The target is a flagellin from Alphaproteobacteria: MLSRAKPRDAYRQASFDARLLGSSRDELVLFCLEDFIDNLGQLELADRRFDHAARSRAITRCVTALTALELGIDRSAEMGATLAQFYGSAKNTLLNSIRQTDQGSVDSMKADFGDIANAFRQAMSG

The starting binder is a 123-residue nanobody (VHH): EVQLVESGGGLVQPGGSLRLSCAASGFNFGGHYMSWVRQAPGKGLEWVAVINPVSLVIDYVDSVKGRFTISRDNAKKSLYLQMNSLRAEDTAVYYCARTRRDYNTGTYVIDVRGQGTLVTVSS

Here is the predicted structure of the unmutated complex.
Amino acid sequence: MLSRAKPRDAYRQASFDARLLGSSRDELVLFCLEDFIDNLGQLELADRRFDHAARSRAITRCVTALTALELGIDRSAEMGATLAQFYGSAKNTLLNSIRQTDQGSVDSMKADFGDIANAFRQAMSG
Amino acid sequence: EVQLVESGGGLVQPGGSLRLSCAASGFNFGGHYMSWVRQAPGKGLEWVAVINPVSLVIDYVDSVKGRFTISRDNAKKSLYLQMNSLRAEDTAVYYCARTRRDYNTGTYVIDVRGQGTLVTVSS
Repeated sequence: MLSRAKPRDAYRQASFDARLLGSSRDELVLFCLEDFIDNLGQLELADRRFDHAARSRAITRCVTALTALELGIDRSAEMGATLAQFYGSAKNTLLNSIRQTDQGSVDSMKADFGDIANAFRQAMSG
Repeated sequence: EVQLVESGGGLVQPGGSLRLSCAASGFNFGGHYMSWVRQAPGKGLEWVAVINPVSLVIDYVDSVKGRFTISRDNAKKSLYLQMNSLRAEDTAVYYCARTRRDYNTGTYVIDVRGQGTLVTVSS
């Protein structure tokens, strides 16, 4: 599915994030995707250490990254509505995990977001 | 308690159609991959179809492509399998399965399965 309808096509050309960061739109989206994945890792680490403050910070940063990704979507594009659902569903999963992490959901999110990030990396190197 | 309850199985003639349903409870349904798997008489489990939380990633075993459609309704915590153009070889117990995607390998792993619903395709 992702190989035919690329996630990049769902992003608006005139993203406010690109102006603020001074980077290309693809670089800003990739940064947010990688930041989300990194903070999922921090969530896992915090769980293993029983570090409630670090866990709470990781969840907040994940939700912040998802919110930034959502704001850049062109919802009129074919993939835009689907990605908006995807990011919203990930946000709801994290918020439902405030008391207890479902590791299977975290693993699946890391895999899925990793694929999306790879699609942006490939487009940027071509 | 995690529960997956399948329904909609029955006896149908070749070329007919059935719609299977699965009611999920006890976990965050909208955050998980879900699958249909089947077990034909005297055989092992066969993966049939998989769908991610937002229906962005959908895949099927080759033998059912074009005939079966997996779908989900996260608000109702339900998974569906529309089966068209049924054949005798589709006879099996069909199971709804909670699935995770392994980050390191990218493969699908089933961690919870329901009790199943029998589909018999016979003249």

The site is mostly helical. The binder's CDR1 loop reaches polar target residues including S89, T93, D102 and S105, while CDR2 rests against T82, Q85 and F86. CDR3 lies along the helix from G104 to D115, where small side chains mix with aspartates. Numbering is sequential along each chain, rather than following an antibody scheme.

Every structure and binding effect described here is computed, not measured. Each mutant is built on the best design so far, called the template, and compared with it.

## Mutant 1: N28S and P53H

With N28S and P53H, the predicted association with the target deteriorates sharply. In the template, binder N28 hydrogen-bonds to target T93, and binder P53 grazes target S89. Serine may be too short to keep that bond, while replacing a rigid proline with a larger histidine could reshape CDR2. The mutant cannot be placed reliably on the target, so both explanations are tentative.

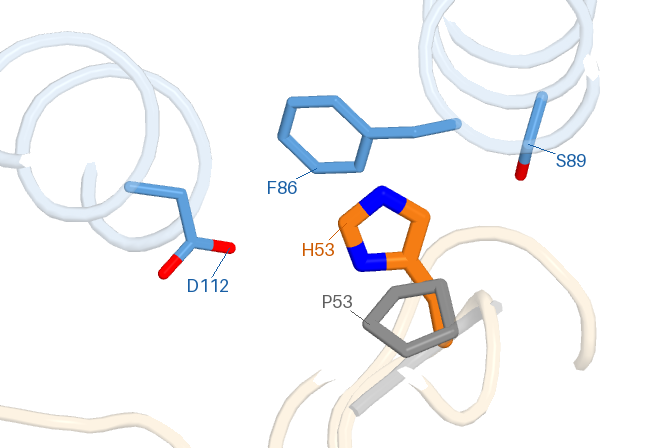
P53H laid onto the template's pose, with the old side chain in gray, the new one in orange and target F86, S89 and D112 in blue. In every panel, a dashed line is a polar contact in that particular model; a bond that most other predictions lack is treated as absent in the text.

## Mutant 2: Y33K and L56G

For Y33K with L56G, the predicted outcome is a large loss of affinity. Binder Y33 normally lies against target S108 and D112 and hydrogen-bonds to the latter, while binder L56 rests on target T82. No dependable pose emerges for the mutant. Lysine might seem a natural partner for aspartate, but it lacks tyrosine's flat packing surface, and glycine leaves no side chain to pack at all. Either could be responsible.

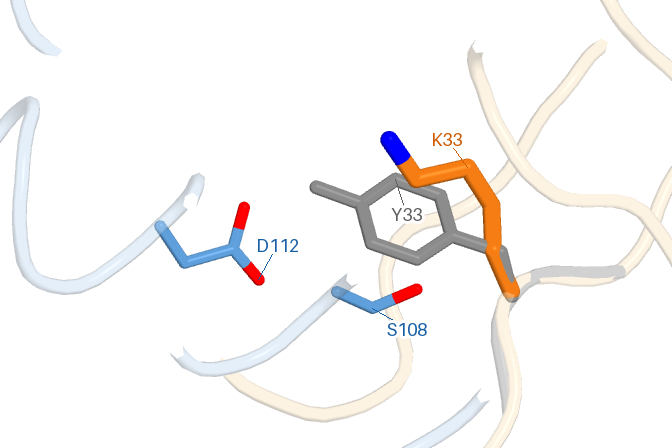
Y33K overlaid on the template's pose beside target S108 and D112.

## Mutant 3: N52L and R101K

Binding is computed for N52L with R101K, and the result is a heavy loss relative to the template. Binder N52 only brushes target F86 and D112. Binder R101 does much more, with a backbone hydrogen bond to target S108, packing against S108 and A111, and salt bridges to D112 and D115.

Lysine keeps the charge but lacks the broad guanidinium group that probably lets arginine span both aspartates. The mutant's placement is uncertain, however, and N52L may share the blame.

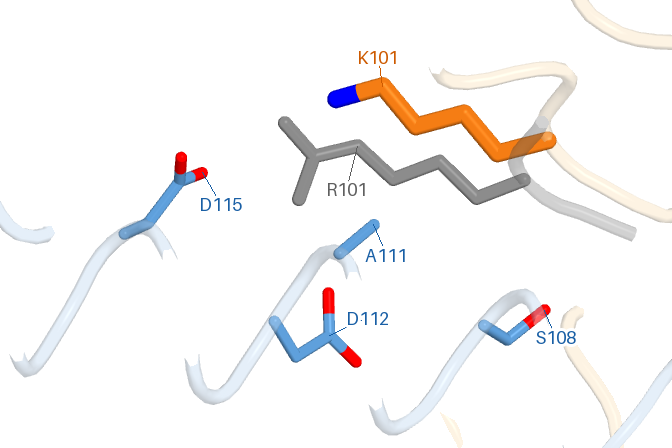
R101K overlaid on the template's pose with target S108, A111, D112 and D115.

## Mutant 4: G31N and L56D

Put simply, G31N and L56D are predicted to make the binder stick much less tightly. In the template, binder G31 makes a backbone hydrogen bond to target S105, and binder L56 packs against target T82. The new contacts cannot be read with confidence. Aspartate may be costly to shield from water in a spot that held a greasy leucine, and losing glycine could also strain CDR1.

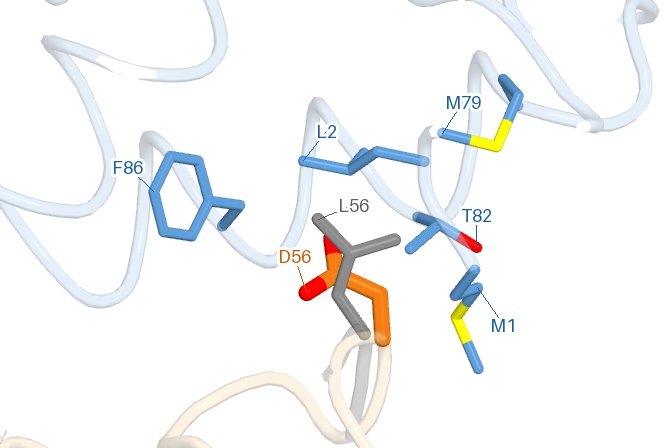
L56D overlaid on the template's pose near target M1, L2, M79, T82 and F86.

## Mutant 5: G31D and Y103W

The mutant carrying G31D and Y103W is predicted to engage the target about as strongly as the template does. Binder D31 keeps the backbone bond to target S105, adds hydrogen bonds to T93 and N96, and packs against T93. In CDR3, the larger W103 retains tyrosine's packing on target K110 and A111 and also reaches I37.

Elsewhere, binder G30 loses its backbone bond to target S89, and binder V54 comes off target F86. The gains and losses may cancel, and neither edit is kept.

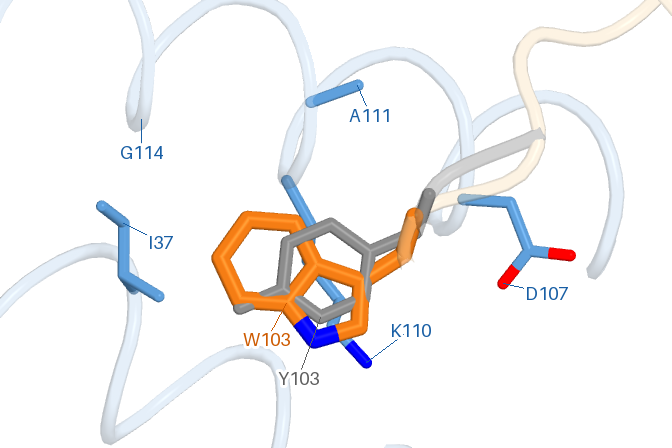
Y103W among target I37, D107, K110, A111 and G114.

## Mutant 6: V54M and R98Y

Versus the template, the mutant with V54M and R98Y is expected to be a far weaker binder. Binder V54 sits against target Q85 and F86, where a longer methionine might fit poorly. Binder R98 has no stable contact with the target, though it could support CDR3 from the loop's base. Without a trustworthy pose for the mutant, the cause stays open.

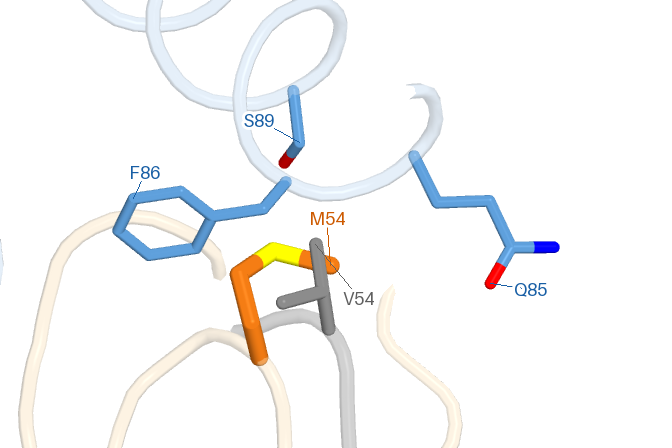
V54M beside target Q85, F86 and S89.

## Mutant 7: N28G and N52Y

With N28G and N52Y, the modelled association becomes much worse. Glycine removes the binder side chain that hydrogen-bonds to target T93. Tyrosine puts a large ring where binder N52 only skims target F86 and D112, and a light contact need not mean there is room to spare. Both are plausible costs, but the mutant has no clear pose to check them against. The starting design remains the template.

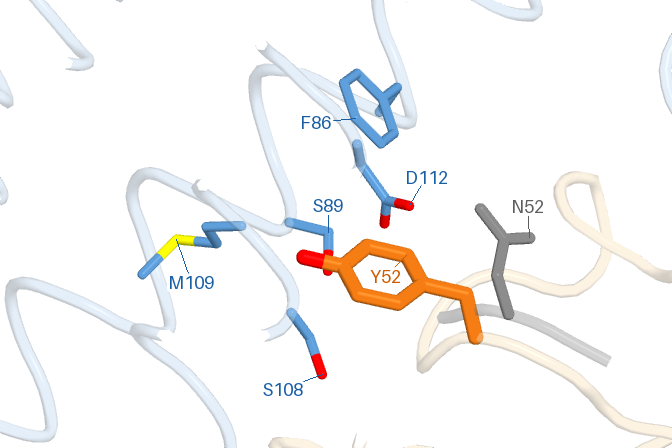
N52Y near target F86, S89, S108, M109 and D112.

## Mutant 8: G30D and R100Y

For G30D with R100Y, the predicted outcome is a gain of affinity. Binder position 30 trades its backbone hydrogen bond to target S89 for a glancing touch. At binder position 100, tyrosine keeps the packing on target G104 but gives up arginine's salt bridge to D107.

These contacts alone do not explain the gain. The pose shifts, and a flat ring may suit the exposed helix surface at a glycine, but neither edit can be credited separately. Both enter the template.

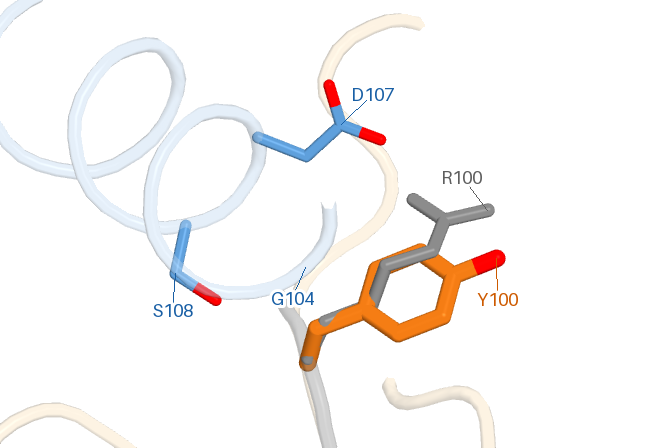
R100Y beside target G104, D107 and S108, with the old binder laid onto the new pose.

## Mutant 9: I110N

Binding is computed for I110N, and the result is rough parity with the template. Binder I110, in CDR3, barely reaches target L2, and asparagine finds no lasting partner. Although the pose shifts, this position seems peripheral enough to accept either a greasy or a polar side chain. The edit is not carried forward.

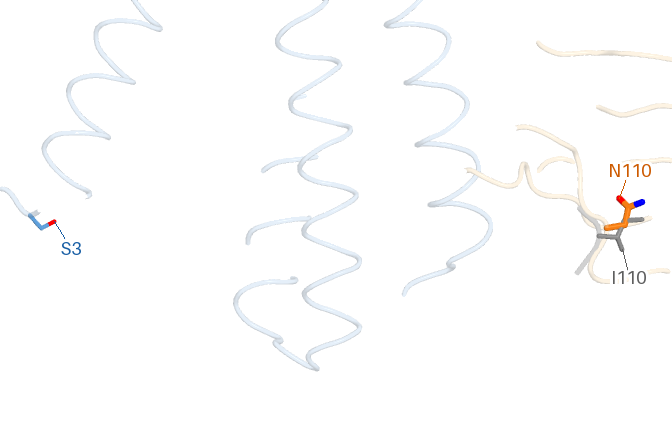
I110N near target S3.

## Mutant 10: N28S and H32Y

Put simply, N28S and H32Y are predicted to leave the binder sticking about as before. In the current template, binder N28 hydrogen-bonds to and packs against target N96, whereas serine only grazes target N96 and D102. Binder H32 hydrogen-bonds to target D102 and S105 and packs on D102. Tyrosine keeps the D102 contacts, loses the S105 bond and adds packing on G104.

The pose shifts too. The edits could each be neutral or could offset one another, and the template stays as it is.

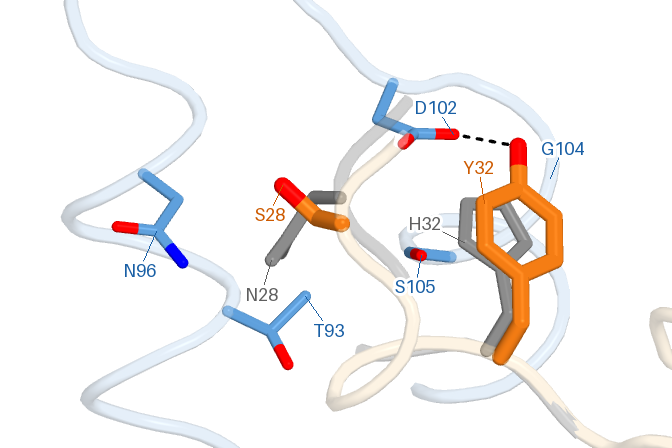
H32Y and N28S with target T93, N96, D102, G104 and S105.

## Mutant 11: Y33R

The Y33R mutant is predicted to engage the target far less strongly than the template does. This edit stands alone, so the loss traces to binder position 33. Tyrosine packs against target S108 and D112 and hydrogen-bonds to D112, but with arginine no convincing pose is found. A complementary charge apparently cannot replace the ring's fit, perhaps because binder R101 already pairs with that aspartate.

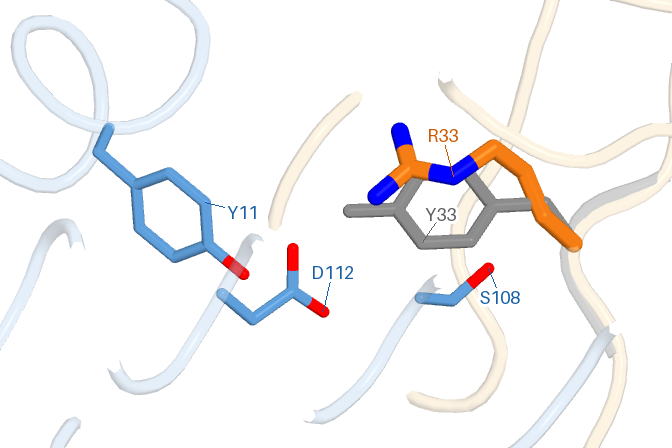
Y33R overlaid on the template's pose near target Y11, S108 and D112.

## Mutant 12: H32Y

Versus the template, H32Y is predicted to be the stronger binder. The pose shifts, and tyrosine again keeps histidine's hydrogen bond and packing with target D102 while exchanging the S105 bond for packing on G104. Its larger ring may cover this open surface better.

H32Y joins the template. The comparison with mutant 10 suggests that N28S cancels the benefit there, possibly by giving up the hydrogen bond to target N96.

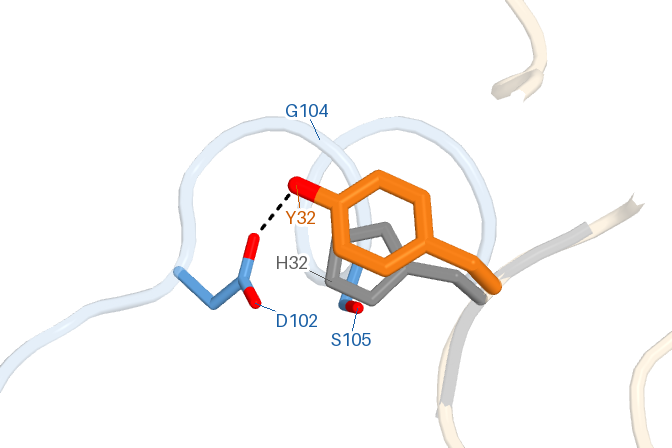
H32Y beside target D102, G104 and S105.

## Mutant 13: Y33R and Y100P

With Y33R and Y100P, the computed association deteriorates badly. The edits remove the binder's Y33 ring from target S108 and D112, and its Y100 ring from target G104 and D107, leaving no reliable pose. Proline could also distort CDR3, but Y33R is already very damaging alone in mutant 11, so the cost of Y100P is unknown.

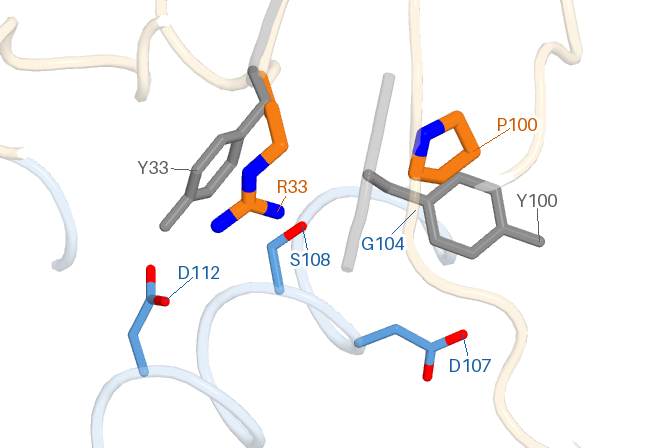
Y33R and Y100P overlaid on the template's pose with target G104, D107, S108 and D112.

## Mutant 14: L56I and D102K

For the binder edits L56I and D102K, the predicted outcome is higher affinity. Isoleucine packs against target T82, Q85 and F86, just as leucine does in the template. The binder's own D102, in CDR3, has no steady partner on the target, and lysine only brushes target A111. Next door, binder R101 gains a backbone-to-backbone hydrogen bond with target S108.

A positive charge may sit more comfortably near this aspartate-rich helix, or isoleucine's shape may fit its patch better. The effects cannot be separated, and both edits are kept.

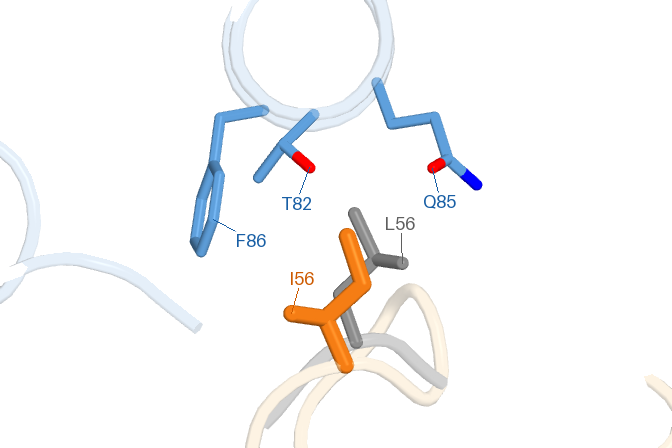
L56I against target T82, Q85 and F86.

## Mutant 15: D30S and Y33F

Binding is computed for D30S with Y33F, and the result is a steep loss relative to the template. Binder D30 only skims target S89, while binder Y33 packs on target S108 and D112 and hydrogen-bonds to D112. Phenylalanine keeps the ring but lacks the hydroxyl, making that bond the leading suspect. Still, the mutant's pose is uncertain and D30S may contribute. Neither edit is kept.

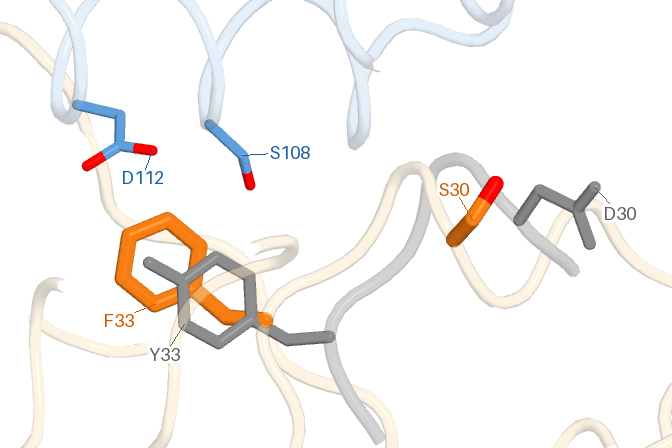
Y33F and D30S with target S108 and D112.

## What this target wants

The best design overall carries G30D, H32Y, L56I, R100Y and D102K: EVQLVESGGGLVQPGGSLRLSCAASGFNFDGYYMSWVRQAPGKGLEWVAVINPVSIVIDYVDSVKGRFTISRDNAKKSLYLQMNSLRAEDTAVYYCARTYRKYNTGTYVIDVRGQGTLVTVSS

It is predicted to bind far better than the starting design, with moderate confidence in the modelled interface.

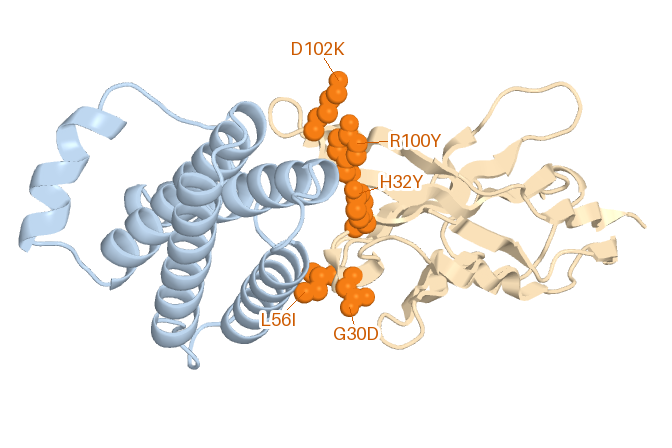
The whole final complex, with the target in pale blue, the binder in pale orange and side chains that differ from the start as orange spheres.

The predictions favor a binder anchored around target S108, D112 and D115. Tyrosine at binder position 33 supplies a ring and a hydrogen bond, and arginine at 101 bridges both aspartates. They also favor aromatic cover over target G104, from tyrosine at binder position 32 and, less certainly, at 100. Around this core, binder N28 hydrogen-bonds to target N96, binder Y103 rests on target K110, and the branched hydrophobic V54 and I56 cover the target patch of T82, Q85 and F86.

The clearest thing to avoid is trading binder Y33 for a positive charge, however acidic its surroundings look. On the weaker evidence of paired edits, the predictions also disfavor removing that tyrosine's hydroxyl, shortening N28, putting lysine at 101, adding bulk at 52 to 54, and placing glycine or aspartate at 56. The designs they prefer leave Y33 and R101 in place and adjust the side chains around them.